Substitutions in a nanobody against an ArsR family transcriptional regulator

Target, an ArsR family transcriptional regulator from Burkholderiaceae: MKRTTYHGLAAAVPANLPDPLPEPAVSDLRLDAIFSALADPLRLTIVRRLLLESEAYDHPCSWFGFNRAKSSLTHHFKALREAGVIRQRQYGLERRSRVRTEDLDSRFPGLLQLVTAWDPPGNEQG

Starting nanobody, numbered sequentially along the chain: QVQLQESGGGLVQAGGSLRLSCAAAGRTFSLIAMGWFRQAPGKEREFVGTMLLFNDKTYYADSVKGRFIISRDNAKNTVYLQMNSLKPEDTAVYYCAAGIGNLRGFGSFHYWGQGTQVTVSS

The predicted pose of the binder on its target:
Amino acid sequence: MKRTTYHGLAAAVPANLPDPLPEPAVSDLRLDAIFSALADPLRLTIVRRLLLESEAYDHPCSWFGFNRAKSSLTHHFKALREAGVIRQRQYGLERRSRVRTEDLDSRFPGLLQLVTAWDPPGNEQG
Amino acid sequence: QVQLQESGGGLVQAGGSLRLSCAAAGRTFSLIAMGWFRQAPGKEREFVGTMLLFNDKTYYADSVKGRFIISRDNAKNTVYLQMNSLKPEDTAVYYCAAGIGNLRGFGSFHYWGQGTQVTVSS
């Protein structure tokens, strides 16, 4: 039985949900690749904020408010997607991201708890 | 991987109090949040409140703030919902939920109990 549905304050699934951008299958997730993708404070911050501060089904890059060049940020999100940490979808001109929480919790229980417990340095650097 | 079981529901008069318990078993170390939701007949399931497990921080829906208190024991496998000053509108099936959810009830609550009925009579 699948238990992935939110209840309560709605993170409503978008009506026209595009297919995900290329990502590893759940069975192909590798812990070493995930650790490599998370071994960057900005990428760790991206994932932590998606886990703790989410207010919608998925979020565009602008939601984070980083002060970095867009091309640099695109690279970071791509690295997380290719490792299988996040799922991304293209909504017209806007790309949005969410953490693959069910997949990661199923394959690597406790991994996401460590990310949420990490205490980031003061102001986030973009 | 995680099983949740609610207990403590029942019939209570308006103005009374009731304490619900939610016992968690299995791989509980992976949980980030535990929370309470409720569903009245003919209504959608609604958020009641949550607790982040790493720091015990809580957050409540406006309809219950000041009347309901979430706590847990130091053994850390049981979360409670103390319901005070109960009103007939609190009548619902109450569900415990757990997972990678966040304080405001968004996120992925993967695990759910079967629910316990609370009925508040006038």

All structures and binding effects here are model predictions, not experimental measurements.

The first candidate is G105S+F106S+G107S, in CDR3. Binder G105 grazes target L9, F106 rests against target A10, A11 and E55, and G107 has no steady contact. Following these substitutions, the complex is predicted to be far less stable. No reliable pose emerges, so it is unclear whether the lost ring or the lost glycine flexibility matters more.

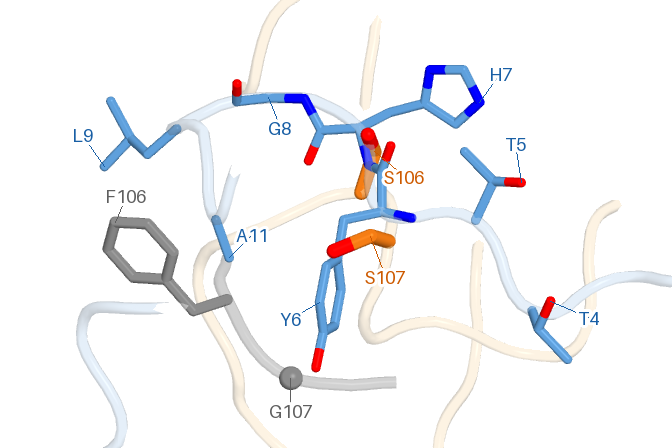
F106S and G107S overlaid on the earlier pose near target Y6, H7 and L9, with old side chains gray, new ones orange and target residues blue. The close-ups each come from a single predicted structure, whose polar contacts are dashed; the description keeps to bonds found in a majority of the models.

The next candidate, F106S+G107S, again replaces the ring lying on target A10, A11 and E55 and the adjacent glycine, but keeps binder G105. Predicted recognition of the target is much poorer than in the starting design. The pose is again uncertain, and G105S is evidently not needed for the loss.

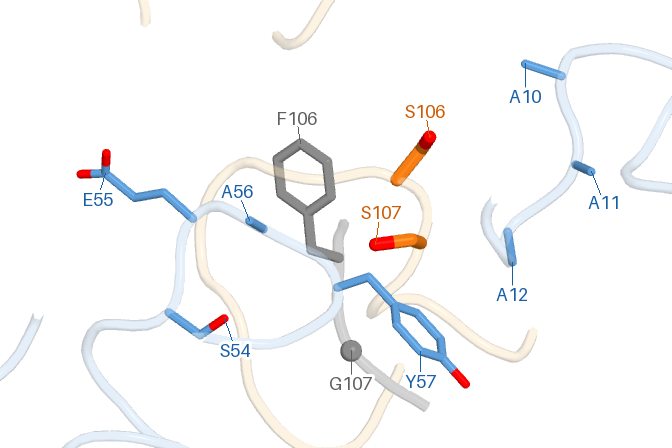
F106S and G107S near target A10, A11 and E55.

In F29M+N102S, binder F29 in CDR1 starts against target P109 and G110, while N102 in CDR3 contacts target L52 and hydrogen-bonds to the S54 backbone. Set against the starting design, its predicted binding is superior, and it becomes the best design so far. M29 only brushes target Q113, but S102 keeps the bond to S54. New hydrogen bonds join binder S30 to target Q113, L103 to target L52, and S108 to target E102. These may outweigh the lost packing, though neither substitution can be credited alone.

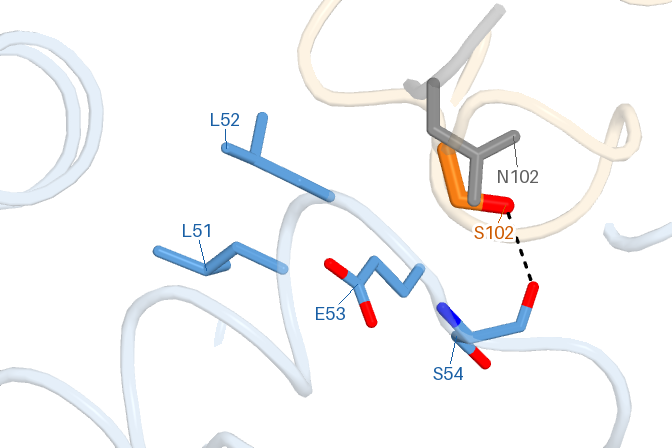
N102S beside target L51, L52 and S54.

M29F+G107S changes binder M29, lightly touching target Q113, and G107, lightly touching target Y6. The model suggests that it greatly loosens binding relative to the best design so far, and gives no dependable pose. Since the starting design accommodates F29, suspicion falls on G107S: the loop may need a backbone shape that glycine adopts easily.

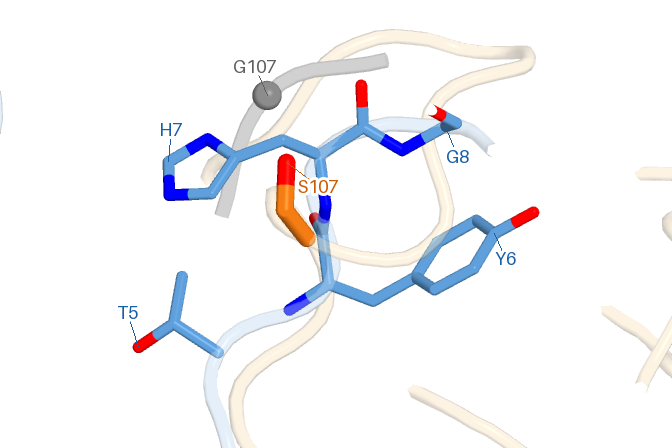
G107S overlaid on the earlier pose near target Y6 and H7.

S102N+F106S replaces binder S102, bonded to the target S54 backbone, and F106, which now covers target S54, E55 and A56. It yields a much looser predicted binder, with no settled pose. Removing the ring without compensation is a plausible cause, although S102N is not tested separately.

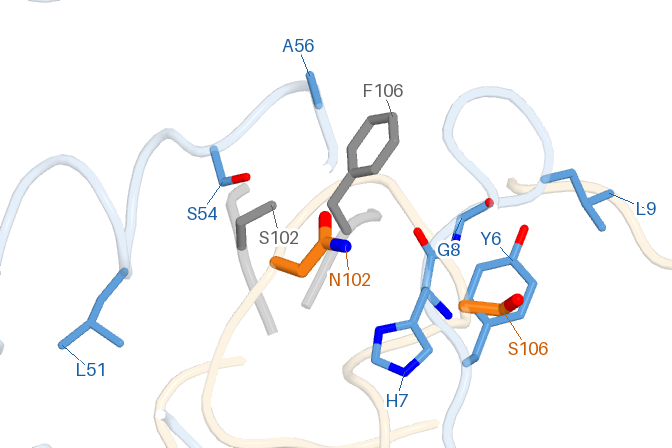
F106S and S102N overlaid on the earlier pose near target L51, S54 and A56.

G105S alone adds a small polar side chain where the binder skims target H7 and G8. Following it, the modeled complex is far less stable, and the nanobody cannot be placed with confidence. In this arrangement of CDR3, even serine may be too large or too restrictive.

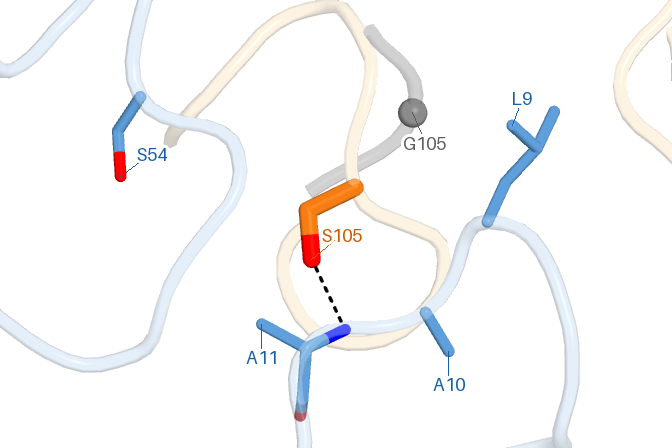
G105S near target L9, A10 and S54.

F106S+F109I removes two CDR3 rings: binder F106, lying on target S54, E55 and A56, and F109, grazing target Y6. Predicted recognition is improved, and both substitutions are carried forward. The pose shifts, with S106 hydrogen-bonding to the target A12 backbone and I109 meeting target A10. Binder I32 gains hydrophobic contact with target L51 and L112, and S30 bonds to target D105, while S102 releases target S54. F106S fares poorly in the earlier combinations, so its value probably depends on I109 and the repositioned loop.

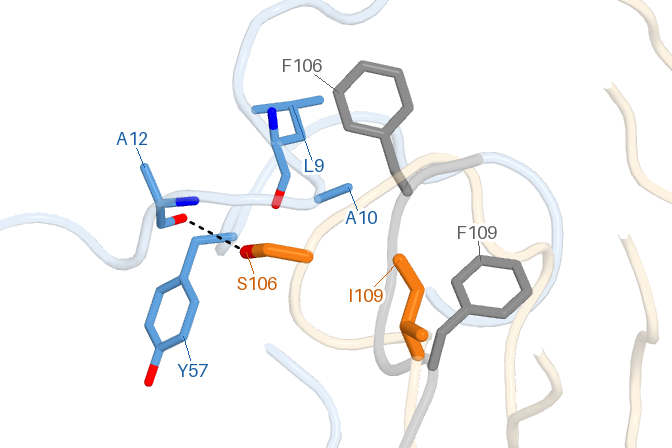
F106S and F109I near target L9, A10 and A12, with the old binder laid onto the new pose.

In L31N+S102D+G105I, binder L31 starts at the edge of target Q113. S102 touches target L52 and shares a backbone hydrogen bond with target L51, and G105 shares one with target S54. Against the best design so far, predicted binding is far inferior, with no trustworthy pose. An aspartate near target E53 and E55, or a branched side chain replacing glycine, could disturb these backbone bonds.

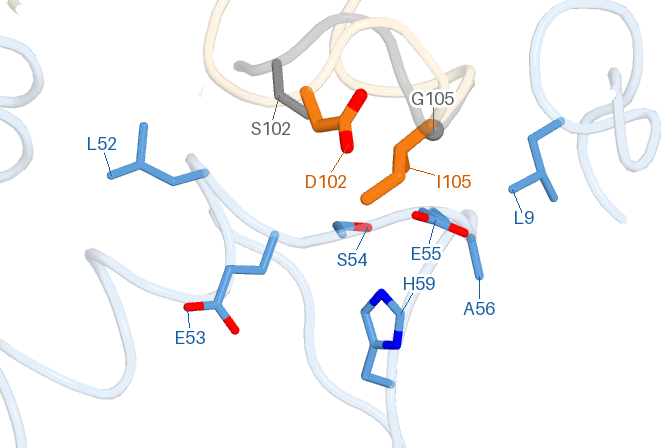
G105I and S102D overlaid on the earlier pose near target L52, E53, S54 and E55.

S30R+I32P alters CDR1, where binder S30 hydrogen-bonds to target D105 and Q113, and I32 nestles among target L51, L112, Q113 and T116. The modeled complex suggests much looser binding. The pose moves, R30 merely brushes Q113, and P32 retains only Q113. Binder R104 and H110 also lose hydrogen bonds. Proline probably cannot fill the hydrophobic patch, and arginine, despite its charge, does not take over the bond to D105.

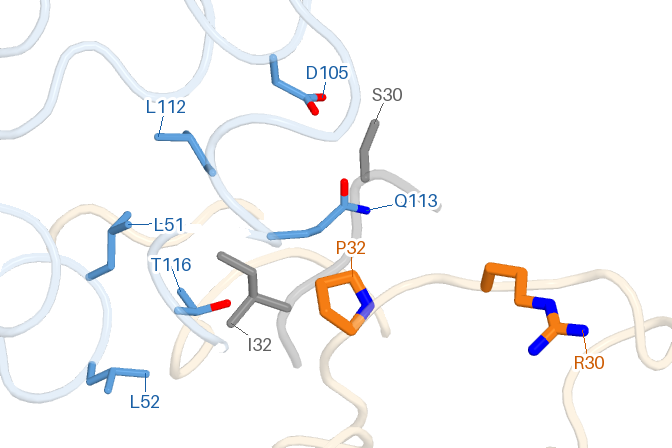
I32P and S30R near target L51, D105, L112 and Q113.

G105S is now applied to a binder whose G105 pairs with the target S54 backbone. It yields a predicted binder about equivalent to the best design so far, and is not kept. S105 lies against target S54, E55 and A56, apparently trading the backbone bond for packing. F106 once covered this patch, so its removal may explain why serine now fits.

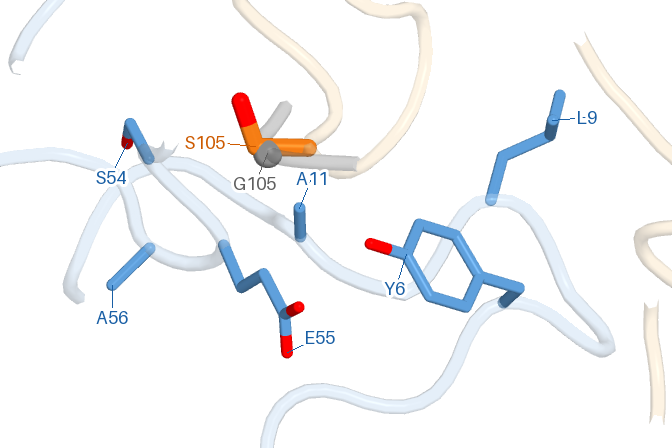
G105S beside target S54, E55 and A56.

F54W+R104F changes binder F54 in CDR2, which rests on target L52, and R104, which bonds to that leucine's backbone and forms a salt bridge with target E55. Following the pair, the complex is predicted to be far less stable, and its pose is unresolved. A phenylalanine side chain can supply neither polar interaction, and tryptophan may also crowd the leucine.

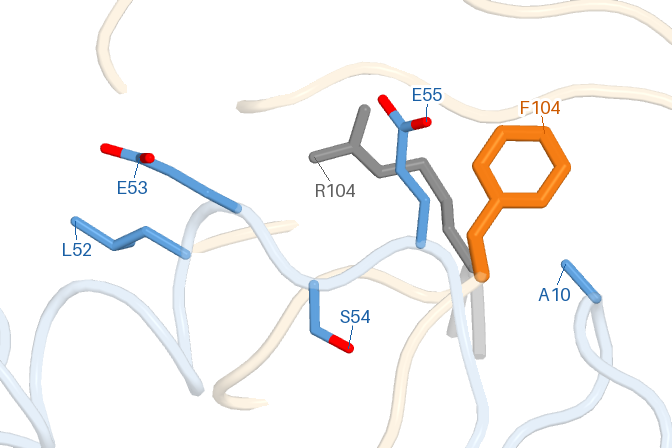
R104F near target L52 and E55.

M29F+S102N+Y111W restores two starting residues and enlarges an aromatic one. Binder M29 grazes target Q113, S102 contacts target L51 and L52, and Y111 has no steady partner. Predicted recognition is improved, making this the best design so far. In a shifted pose, F29 covers target P109 and G110, and binder R27 also reaches P109. N102 keeps the backbone bond to target L51 and adds bonds to the target L52 and S54 backbones, which suits an amide able to both donate and accept. W111 makes no steady contact, so its contribution is unexplained.

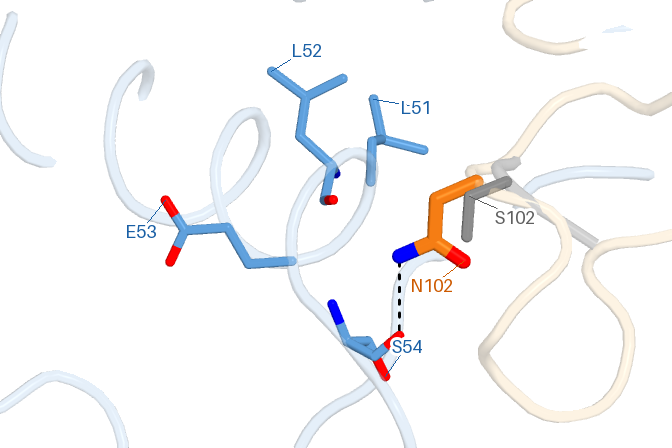
S102N beside target L51, L52 and S54.

I32F+L52I+I109W reshapes hydrophobic contacts: binder I32 on target L51, L112, Q113 and T116, binder L52 on target L52, and binder I109 on target Y6. Against the best design so far, computed binding is far inferior. No credible pose is available to assign blame, but larger rings and altered branching may overfill these sites.

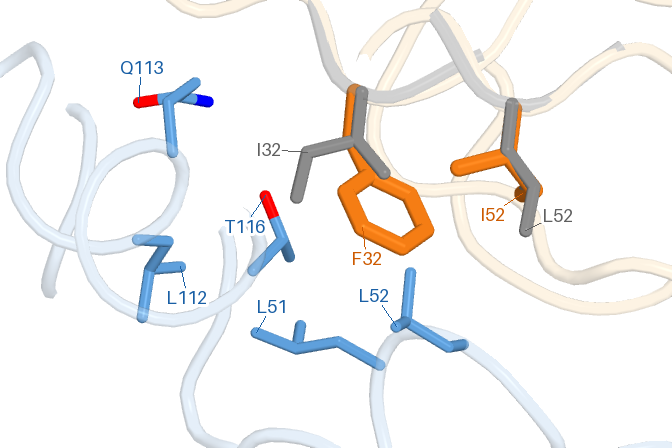
I32F and L52I overlaid on the earlier pose near target L51, L52 and L112.

N102W+G105W places large rings where binder N102 bonds to the backbone of target L51, L52 and S54, and G105 to that of S54. The model suggests that this greatly loosens binding. W102 keeps the L51 bond and its L52 packing but loses the other bonds, and W105 reaches target A56 and Y57. The pose shifts and binder R104 loses its salt bridge, so the bulk seems to displace polar contacts worth more than the added packing.

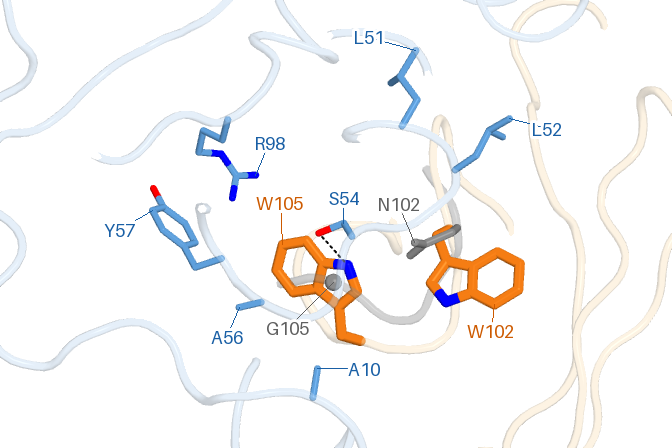
N102W and G105W near target L52, S54, A56 and Y57.

In R27W+S106Y+I109E, binder R27 starts on target P109 and bonds to the D105 backbone. S106 contacts target A12, Y57 and R98, and I109 rests on target Y6. The combination yields a looser predicted binder. The pose shifts, W27 keeps only P109, and Y106 spreads over target A11 and E55 to Y57. E109 bonds to target H7 but sits near the like charge of target E102. That repulsion, with lost packing by binder I32 and I100, may outweigh the new contacts.

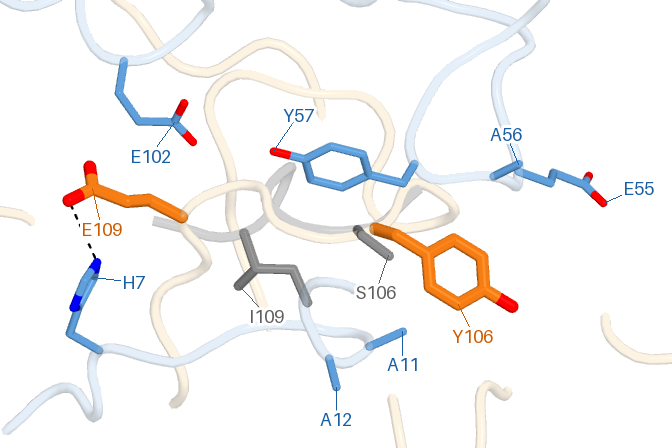
S106Y and I109E near target H7, A11, Y57 and E102.

G105S is applied to the design carrying F29, N102 and W111, where binder G105 still pairs with the target S54 backbone. Following it, the modeled complex is more stable, and the substitution is kept. S105 settles against target E55 and A56, while framework residues R45 and E46 gain contact with target Y6 and H7. A better seated target N-terminal segment may explain the gain. The same substitution has now been predicted to harm, do little and help, depending on the surrounding sequence.

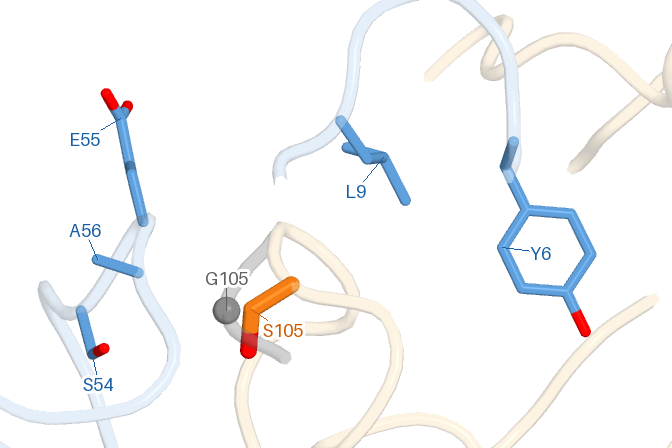
G105S near target Y6, E55 and A56.

F54L+N102Q+R104H changes binder F54, lying on target R48 and L52, N102, bonded to the target backbone at L51, L52 and S54, and R104, paired with target E55. Predicted recognition is much poorer than in the best design so far. In a shifted pose, binder L54 moves to target A117, Q102 loses the bonds to target L52 and S54, and H104 only skims S54 and E55. Glutamine is probably too long here, and histidine too short and weakly charged to keep the salt bridge.

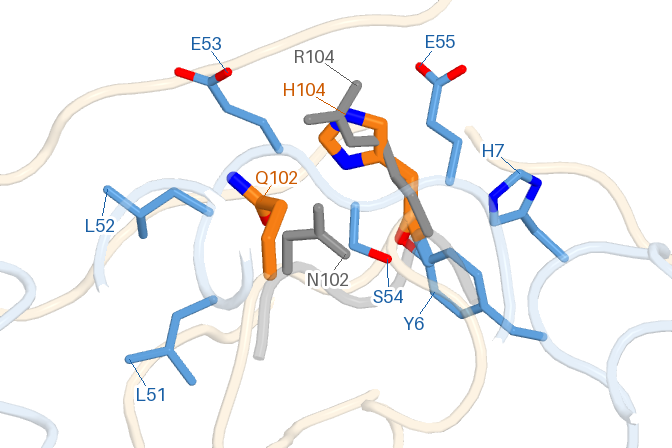
R104H and N102Q near target L52, S54 and E55.

The best design overall carries G105S+F106S+F109I+Y111W. It is predicted to bind far better than the starting nanobody, with a confidently modeled interface.

Final sequence: QVQLQESGGGLVQAGGSLRLSCAAAGRTFSLIAMGWFRQAPGKEREFVGTMLLFNDKTYYADSVKGRFIISRDNAKNTVYLQMNSLKPEDTAVYYCAAGIGNLRSSGSIHWWGQGTQVTVSS

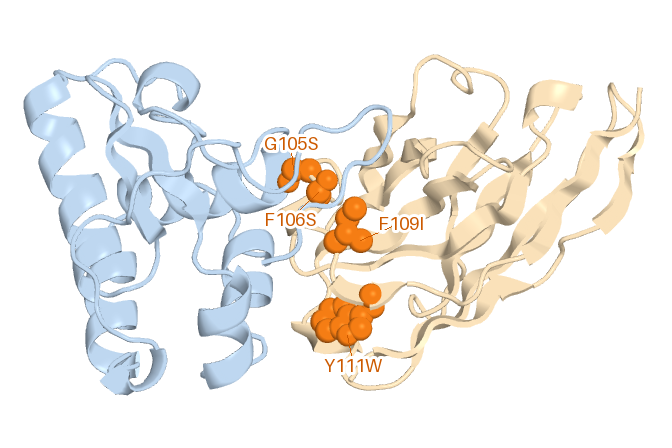
The final complex, with the target pale blue, the binder pale orange and side chains that differ from the start as orange spheres.

The predictions favor a binder that covers the target's helical leucines with closely fitting hydrophobic side chains: binder I32 on target L51 and L112, I100 on target L112, and L52 and F54 on target L52. Binder F29 covers target P109 and G110. Target Y6, H7 and L9 lie against framework residues F37, R45, E46, F47 and W112, with binder I109 also on Y6.

The favored polar contacts are a compact hydrogen-bonding residue at binder 102, asparagine in the best design, for the target backbone around L52 and S54; binder R104 for target E55; R27 and S30 for target D105; and H110 for target E102. Small residues suit binder 105 and 106, with serine favored at both in the context of I109, and glycine is best retained at 107.

The predictions discourage bulk at binder 102 and 105, proline or a large ring at 32, loss of the arginine at 104, and acidic residues near the target's glutamates. These warnings come from combined substitutions, so they are firmer for the combinations than for any single position.